Reading a Binder Interface: Phospholipase A2 from Lysobacter sp. cf310

The target is phospholipase A2, an enzyme that cuts phospholipids; the chain shown may be one domain of it.
Target sequence: MCEALRQDVPEGCNVNAPPPVTMNGCGSAGTAGLVPDHLLAPHYVVYGPSTGTVDHTALVVAPFGAVFTSACNAHDACYGHWGADKATCDNSLRNDMVNGANSLIPSSELPRYSTYIQQQANWYSQGLQNPIVESFASNAAYQSAQKQGQCRAYRNLIDQYCN
The binder is an 83-residue minibinder.
Starting binder sequence: SINGFLDLIIDGFERHKDELTEEQRRWVRTTLRDQLKDISQILRDHPDLPEEFREEDEEAVEVIKDFLRKHFGFTDEELEEVE

The structures and the outcomes here are both a prediction model's opinion of the interface, not laboratory measurements.

In the starting model, the binder's helix 1 places F5 in a largely greasy pocket formed by target residues L34, V35, W123, Y124, G127, L128 and V133. Helix 2 runs along target residues from Y116 to P131, with W27 over Q129, N130 and P131. Helix 3 sets F53 against target H43 and V60. Each trial below changes the running best, which is replaced only when a variant is predicted to do better.

1. What is the P50A/F53M/D57N variant expected to do to binding: keep it, gain it or lose it?
Result: Likely to lose binding, by a plain margin, so the start remains the running best. F53 and D57, both on helix 3, touch target H43, and F53 also reaches V60; P50, in the loop before them, has no steady contact. With the mutations, the model no longer settles on a placement. One possible reason is that methionine gives up the flat aromatic face of F53, but the three changes are not separated.

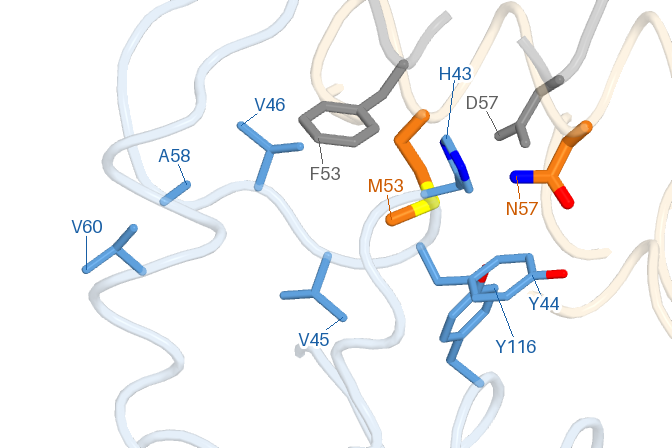
Close-up of F53M and D57N near target residues H43 and V60, with the old side chains gray, the new ones orange and the target blue. Dashes in these pictures mark polar contacts in a single prediction; the discussion ignores those that don't recur across predictions.

2. How do the N3L/D7F mutations alter the interaction between binder and target?
Result: The interaction is predicted to be diminished, plainly, and the running best stands. N3, in the loop at the binder's start, rests on target V45, while D7 on helix 1 only grazes Y47. Neither replacement has a dependable position in the new model. Both swap a polar side chain for a greasy one, which may favor burial elsewhere over this edge of the site.

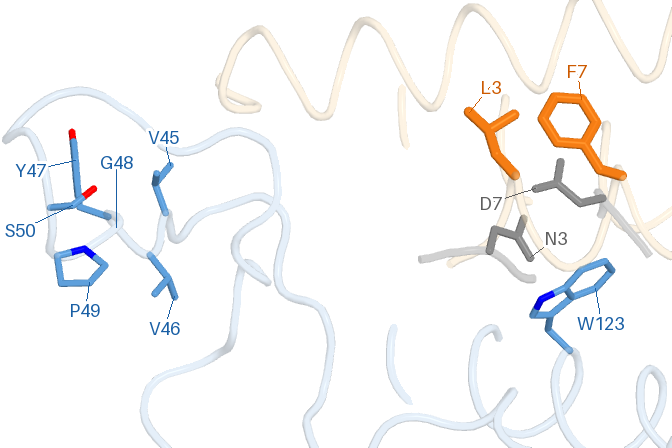
Close-up of N3L and D7F beside target residues V45, Y47 and W123.

3. Should L20R/Q24N/F53D be avoided?
Result: Yes, predicted binding drops plainly, and the running best is kept. L20 touches target I132, Q24 at the start of helix 2 touches P131, and F53 covers H43 and V60. None of these contacts can be relied on in the variant. Charge is a plausible culprit, since arginine and aspartate replace two greasy side chains that face partly greasy surface, though Q24N came along with them.

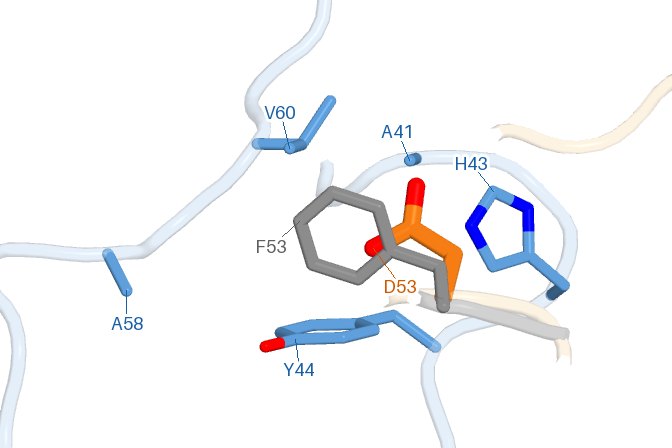
Close-up of F53D, laid onto the earlier design's pose, near target residues H43 and V60.

4. What is the predicted binding consequence of D7R/Q35R/F53A?
Result: Reduced binding, by a plain margin; the running best does not change. Q35, midway along helix 2, lies against target W123, F53 against H43 and V60, and D7 brushes Y47. The variant has no trustworthy docked arrangement. Alanine is far smaller than phenylalanine, so lost coverage at position 53 may contribute, but the set cannot say which mutation matters.

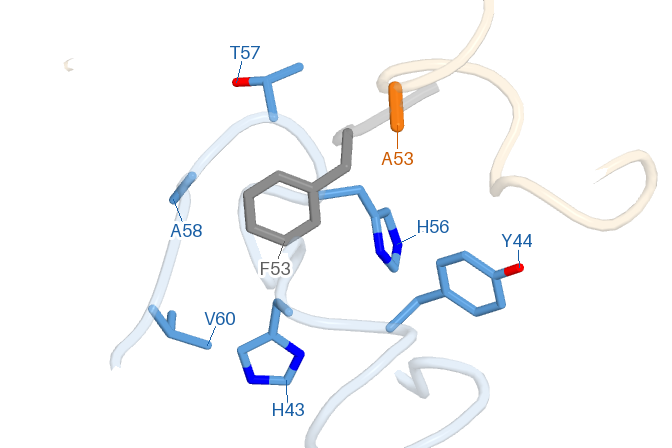
Close-up of F53A near target residues H43 and V60.

5. How does Q24K/I39R stack up against the running best?
Result: Well ahead of it in predicted binding, so this variant becomes the running best. Both residues are on helix 2. K24 keeps the contact with target P131 that Q24 had. I39 had no steady partner, whereas R39 comes lightly near Q119, Q120 and W123. The binder also shifts: I42 gains T115, E52 gains L40 and F53 gains L39, while T31 loses its firm hold on W123. A long, polar arginine plausibly suits the glutamines better than isoleucine does, but the two mutations are not tested apart.

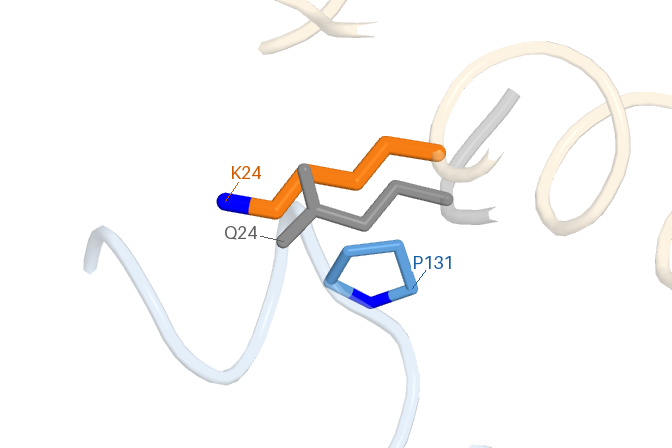
Close-up of Q24K at target residue P131.

6. Is the L8D/K24Q/W27F variant expected to keep, gain or lose binding?
Result: Likely to lose a great deal, so the running best stays. L8 on helix 1 sits on target V133, K24 on P131, and W27 on Q129, N130 and P131. The variant yields no firm pose. Aspartate's charge is a poor match for greasy V133, which may be part of the cause. Glutamine at 24 already touched P131 in the starting design, so it is a less obvious suspect.

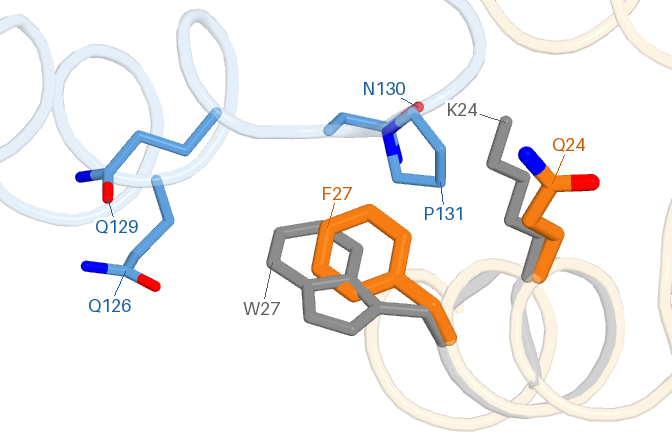
Close-up of W27F and K24Q, laid onto the earlier design's pose, near target residues Q129, N130 and P131.

7. What do F5L/G12N/Q35D do to the interaction?
Result: It is predicted to be greatly diminished, and the running best is unchanged. F5 fills the pocket lined by target L34, V35, W123, Y124, G127 and L128; G12, also on helix 1, skims I132 and F136; Q35 lies on W123. The model cannot place the variant with confidence. Leucine is smaller than phenylalanine and lacks its ring, so the pocket may be left underfilled, although the other two mutations could share the blame.

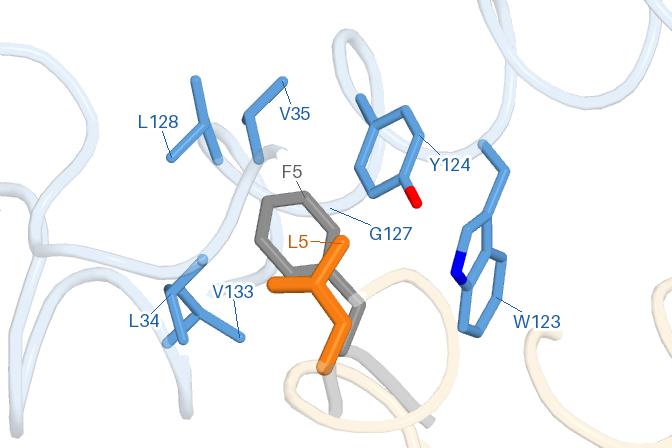
Close-up of F5L in the pocket of target residues L34, V35, W123, Y124, G127, L128 and V133.

8. Should S1G/W27F be avoided?
Result: Yes, predicted binding falls sharply, and the running best is retained. Here the pose survives, which makes the comparison clearer. F27 still touches target N130 and P131 but loses Q129. Elsewhere, F13 gains I132, while L20 loses I132 and E52 loses L40. Position 1 touches nothing before or after, so the smaller ring at 27 is the likelier cause, though not a proven one.

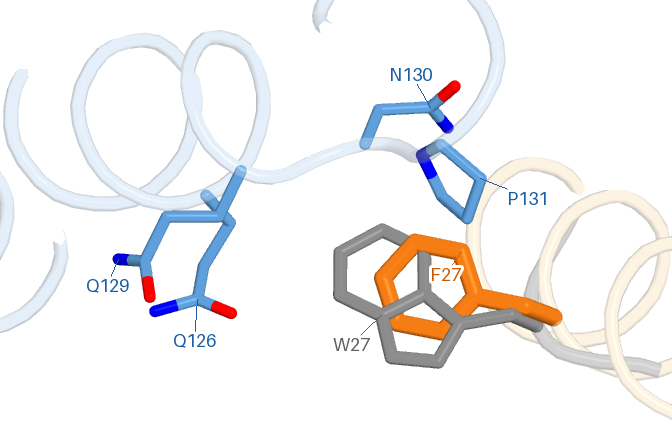
Close-up of W27F near target residues Q126, Q129, N130 and P131.

9. What is the predicted binding consequence of D7E/T31S/Q35R?
Result: Enhanced binding, by a plain margin, and this variant is the new running best. R35 stays on target W123 and adds a hydrogen bond to Q120. Nearby on helix 2, R39 now rests on Y116 and hydrogen-bonds to Q119, and the backbone of D38 also bonds to Q119. S31 keeps the light touches T31 had on W123 and N130, E7 makes no contact, and P50 loses R112. Arginine's length and polarity plausibly explain the gain at 35. Yet Q35R also appeared in the losing set of trial 4, so its company or the pose seems to matter.

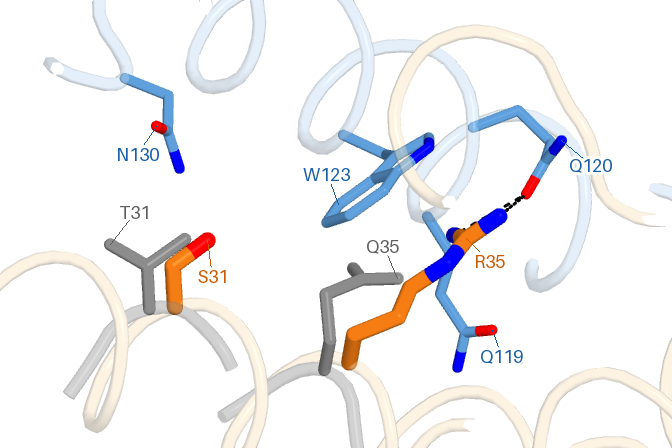
Close-up of Q35R and T31S near target residues Q119, Q120, W123 and N130.

10. How does I2H/E7F/S31T compare with the running best?
Result: Far behind it in predicted binding, so the running best holds. Positions 2 and 7 touch nothing before or after, and T31 keeps N130 but not W123. The larger changes come with a shifted pose: I9 loses target W123 and V133, and R35 loses its hydrogen bond to Q120. P50 regains R112 and F53 gains V61. Those losses fit the decline, but the contacts do not show which mutation sets them off.

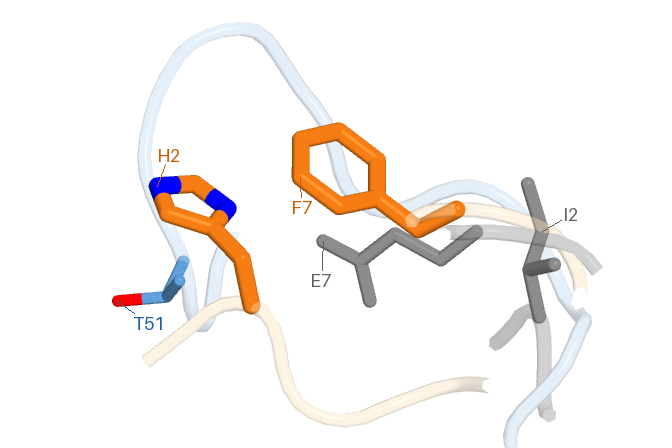
Close-up of I2H and E7F, with the old binder laid onto the new pose, near target residue T51.

11. Is the F5W/F53Y variant expected to keep, gain or lose binding?
Result: Likely to lose much of it; the running best remains. F5 still fills its pocket from target L34 to V133, and F53 now lies among L39, L40, P63, Y113 and Y116. Neither new side chain has a reliable place. Both remain aromatic, so aromaticity alone does not seem to be enough; tryptophan's extra bulk may be too much for the pocket.

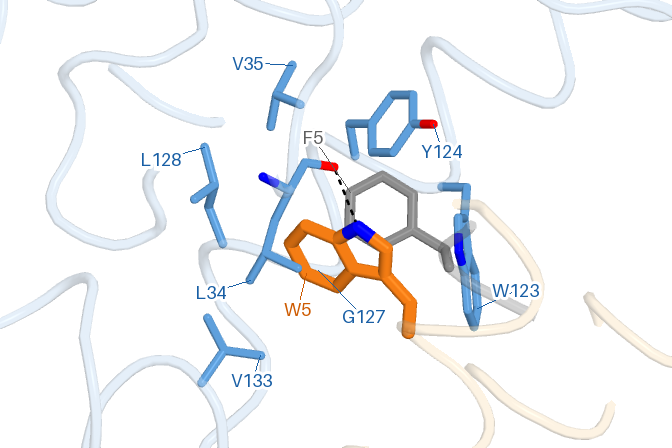
Close-up of F5W in the pocket of target residues L34, V35, W123, Y124, G127, L128 and V133.

12. How do I2F/D38Y alter the interaction?
Result: It is predicted to be strongly diminished, and the running best is not replaced. I2 has no steady contact. D38, on helix 2, meets target Q119 through both its side chain and a backbone hydrogen bond. In the variant the model loses a confident arrangement. Tyrosine is much bulkier than aspartate and may crowd Q119, but I2F is not ruled out.

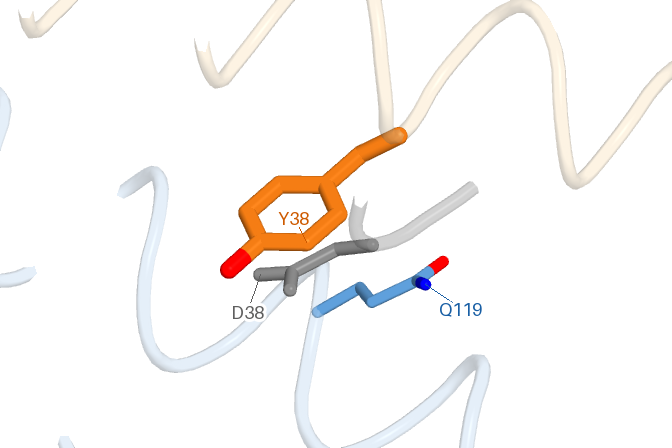
Close-up of D38Y at target residue Q119.

13. Should G4S/E7F be avoided?
Result: Yes, a large drop in binding is predicted, and the running best carries on. On helix 1, S4 brushes target L34 just as G4 did, and position 7 remains without a partner. The recorded losses lie elsewhere: R39 comes off Y116, and D48 loses its salt bridge with R112. The contacts at the mutated positions do not explain the size of the drop.

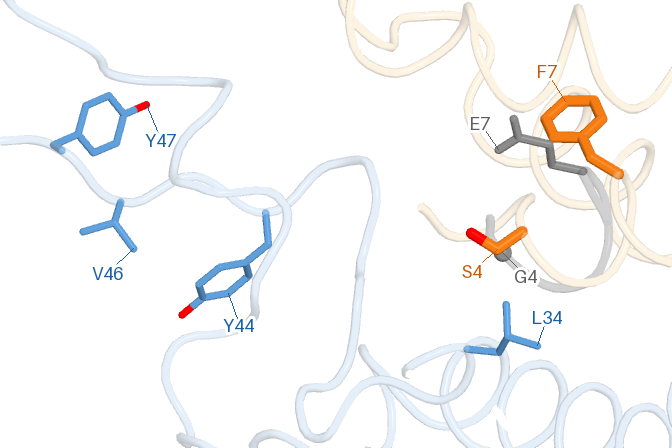
Close-up of G4S and E7F near target residues L34, Y44, V46 and Y47.

14. What is the predicted binding consequence of L8D/H16M/L32M?
Result: Severely reduced binding, with the running best left in place. L8 sits on target V133, H16 farther along helix 1 on F136, and L32 on helix 2 against W123. The variant has no dependable pose. As in trial 6, a charged aspartate facing greasy V133 is a reasonable suspect, but again it does not act alone.

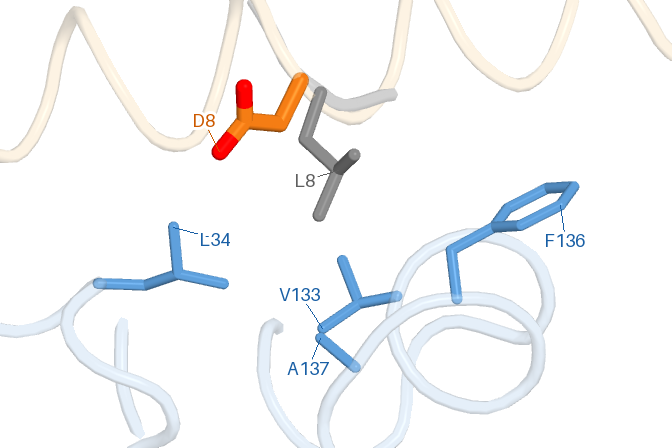
Close-up of L8D, laid onto the earlier design's pose, near target residues L34, V133, F136 and A137.

15. How does D38E/L49K/E56L stack up against the running best?
Result: Far behind it by prediction, so nothing is carried forward. D38 bonds to target Q119 through its backbone; L49, in the loop before helix 3, covers R112, Y113 and Y116; E56 on helix 3 touches L40 and hydrogen-bonds to H43. All of this becomes uncertain. Lysine at 49 would bring positive charge close to positively charged R112, a likely but unisolated problem.

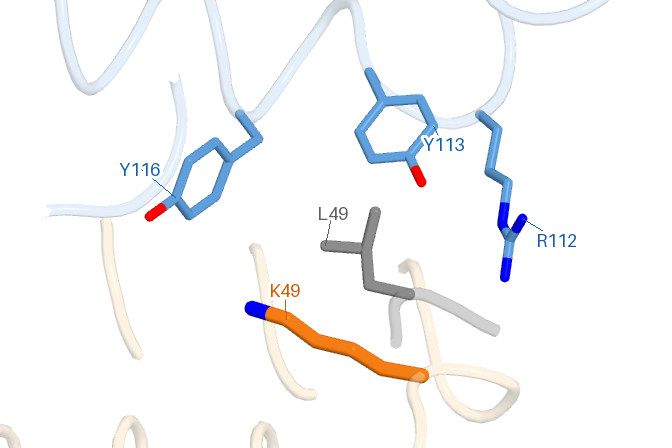
Close-up of L49K, laid onto the earlier design's pose, near target residues R112, Y113 and Y116.

16. Is the G4L/F5R variant expected to keep, gain or lose binding?
Result: Likely to lose binding heavily, and the running best stays. G4 only brushes target L34, while its neighbor F5 is buried against L34, V35, W123, Y124, G127, L128 and V133. The variant cannot be placed confidently. A charged arginine is poorly suited to so greasy a pocket, though the added bulk of G4L may also hurt.

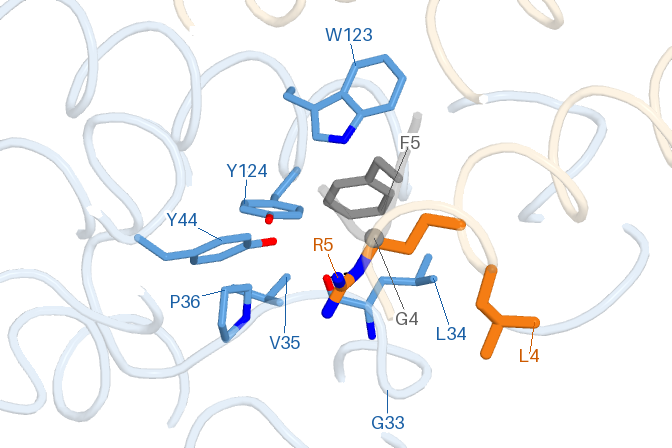
Close-up of F5R and G4L near target residues L34, V35, W123 and Y124.

17. How do H16I/R35W/E52V alter the interaction?
Result: It is predicted to be much diminished, and the running best is unchanged. Locally the picture is mixed. I16 keeps target F136 and adds I132; W35 keeps W123 but trades the hydrogen bond to Q120 for one to Q126; V52 loses L40. The pose shifts, bringing I2 onto W123, R15 onto F136 and V28 onto P131. In exchange, F5 and I9 both come off W123, and D38's backbone bond to Q119 disappears. Weakened anchoring around W123 may outweigh the new contacts.

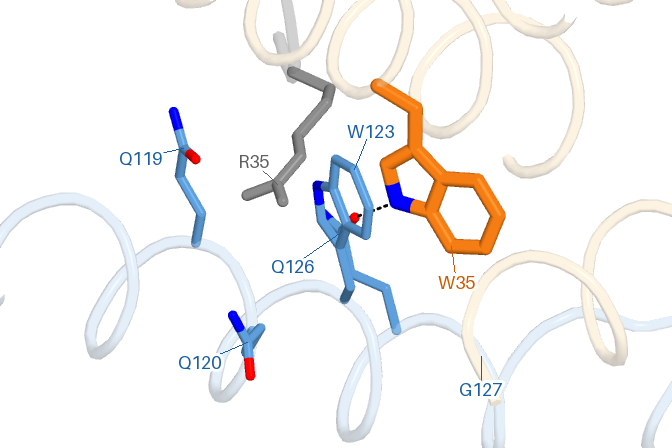
Close-up of R35W near target residues Q119, Q120, W123 and Q126.

The overall best is the variant from trial 9, which carries D7E/Q24K/T31S/Q35R/I39R relative to the start and is predicted to bind far better than it.
Final binder sequence: SINGFLELIIDGFERHKDELTEEKRRWVRTSLRDRLKDRSQILRDHPDLPEEFREEDEEAVEVIKDFLRKHFGFTDEELEEVE

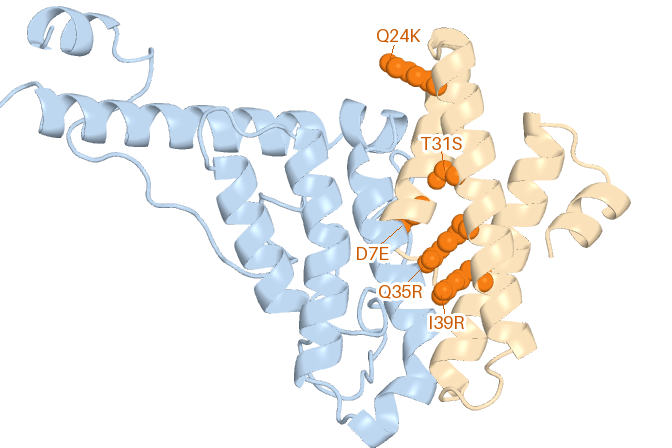
The whole final complex, with the target pale blue, the binder pale orange and the side chains that differ from the start shown as orange spheres.

What this target wants from a binder

The predictions favor a greasy anchor on helix 1. Keep phenylalanine at 5: leucine, tryptophan and arginine all appear in losing sets. Keep L8 on target V133, since both sets with aspartate there fail. At 27, favor tryptophan's broad ring over phenylalanine, the contrast with the clearest support.

Along helix 2, the predictions favor long, polar side chains facing target Q119 and Q120. Arginine at 35 and 39 fits this, with R35 also lying on W123, though Q35R failed in its first company. Keep D38, as both tyrosine and glutamate come with losses. Lysine at 24 suits P131, but its own share of the gain is unknown.

Around helix 3, keep F53: methionine, aspartate, alanine and tyrosine all sit in losing sets. Keep L49 greasy beside R112, Y113 and Y116, and keep E52 and E56 near L40 and H43.

Avoid charge in the greasy pockets, and be wary of phenylalanine at 7, which makes no steady contact and appears only in losing sets. Most of these mutations were tried in groups, so treat each lesson as a lead to test singly.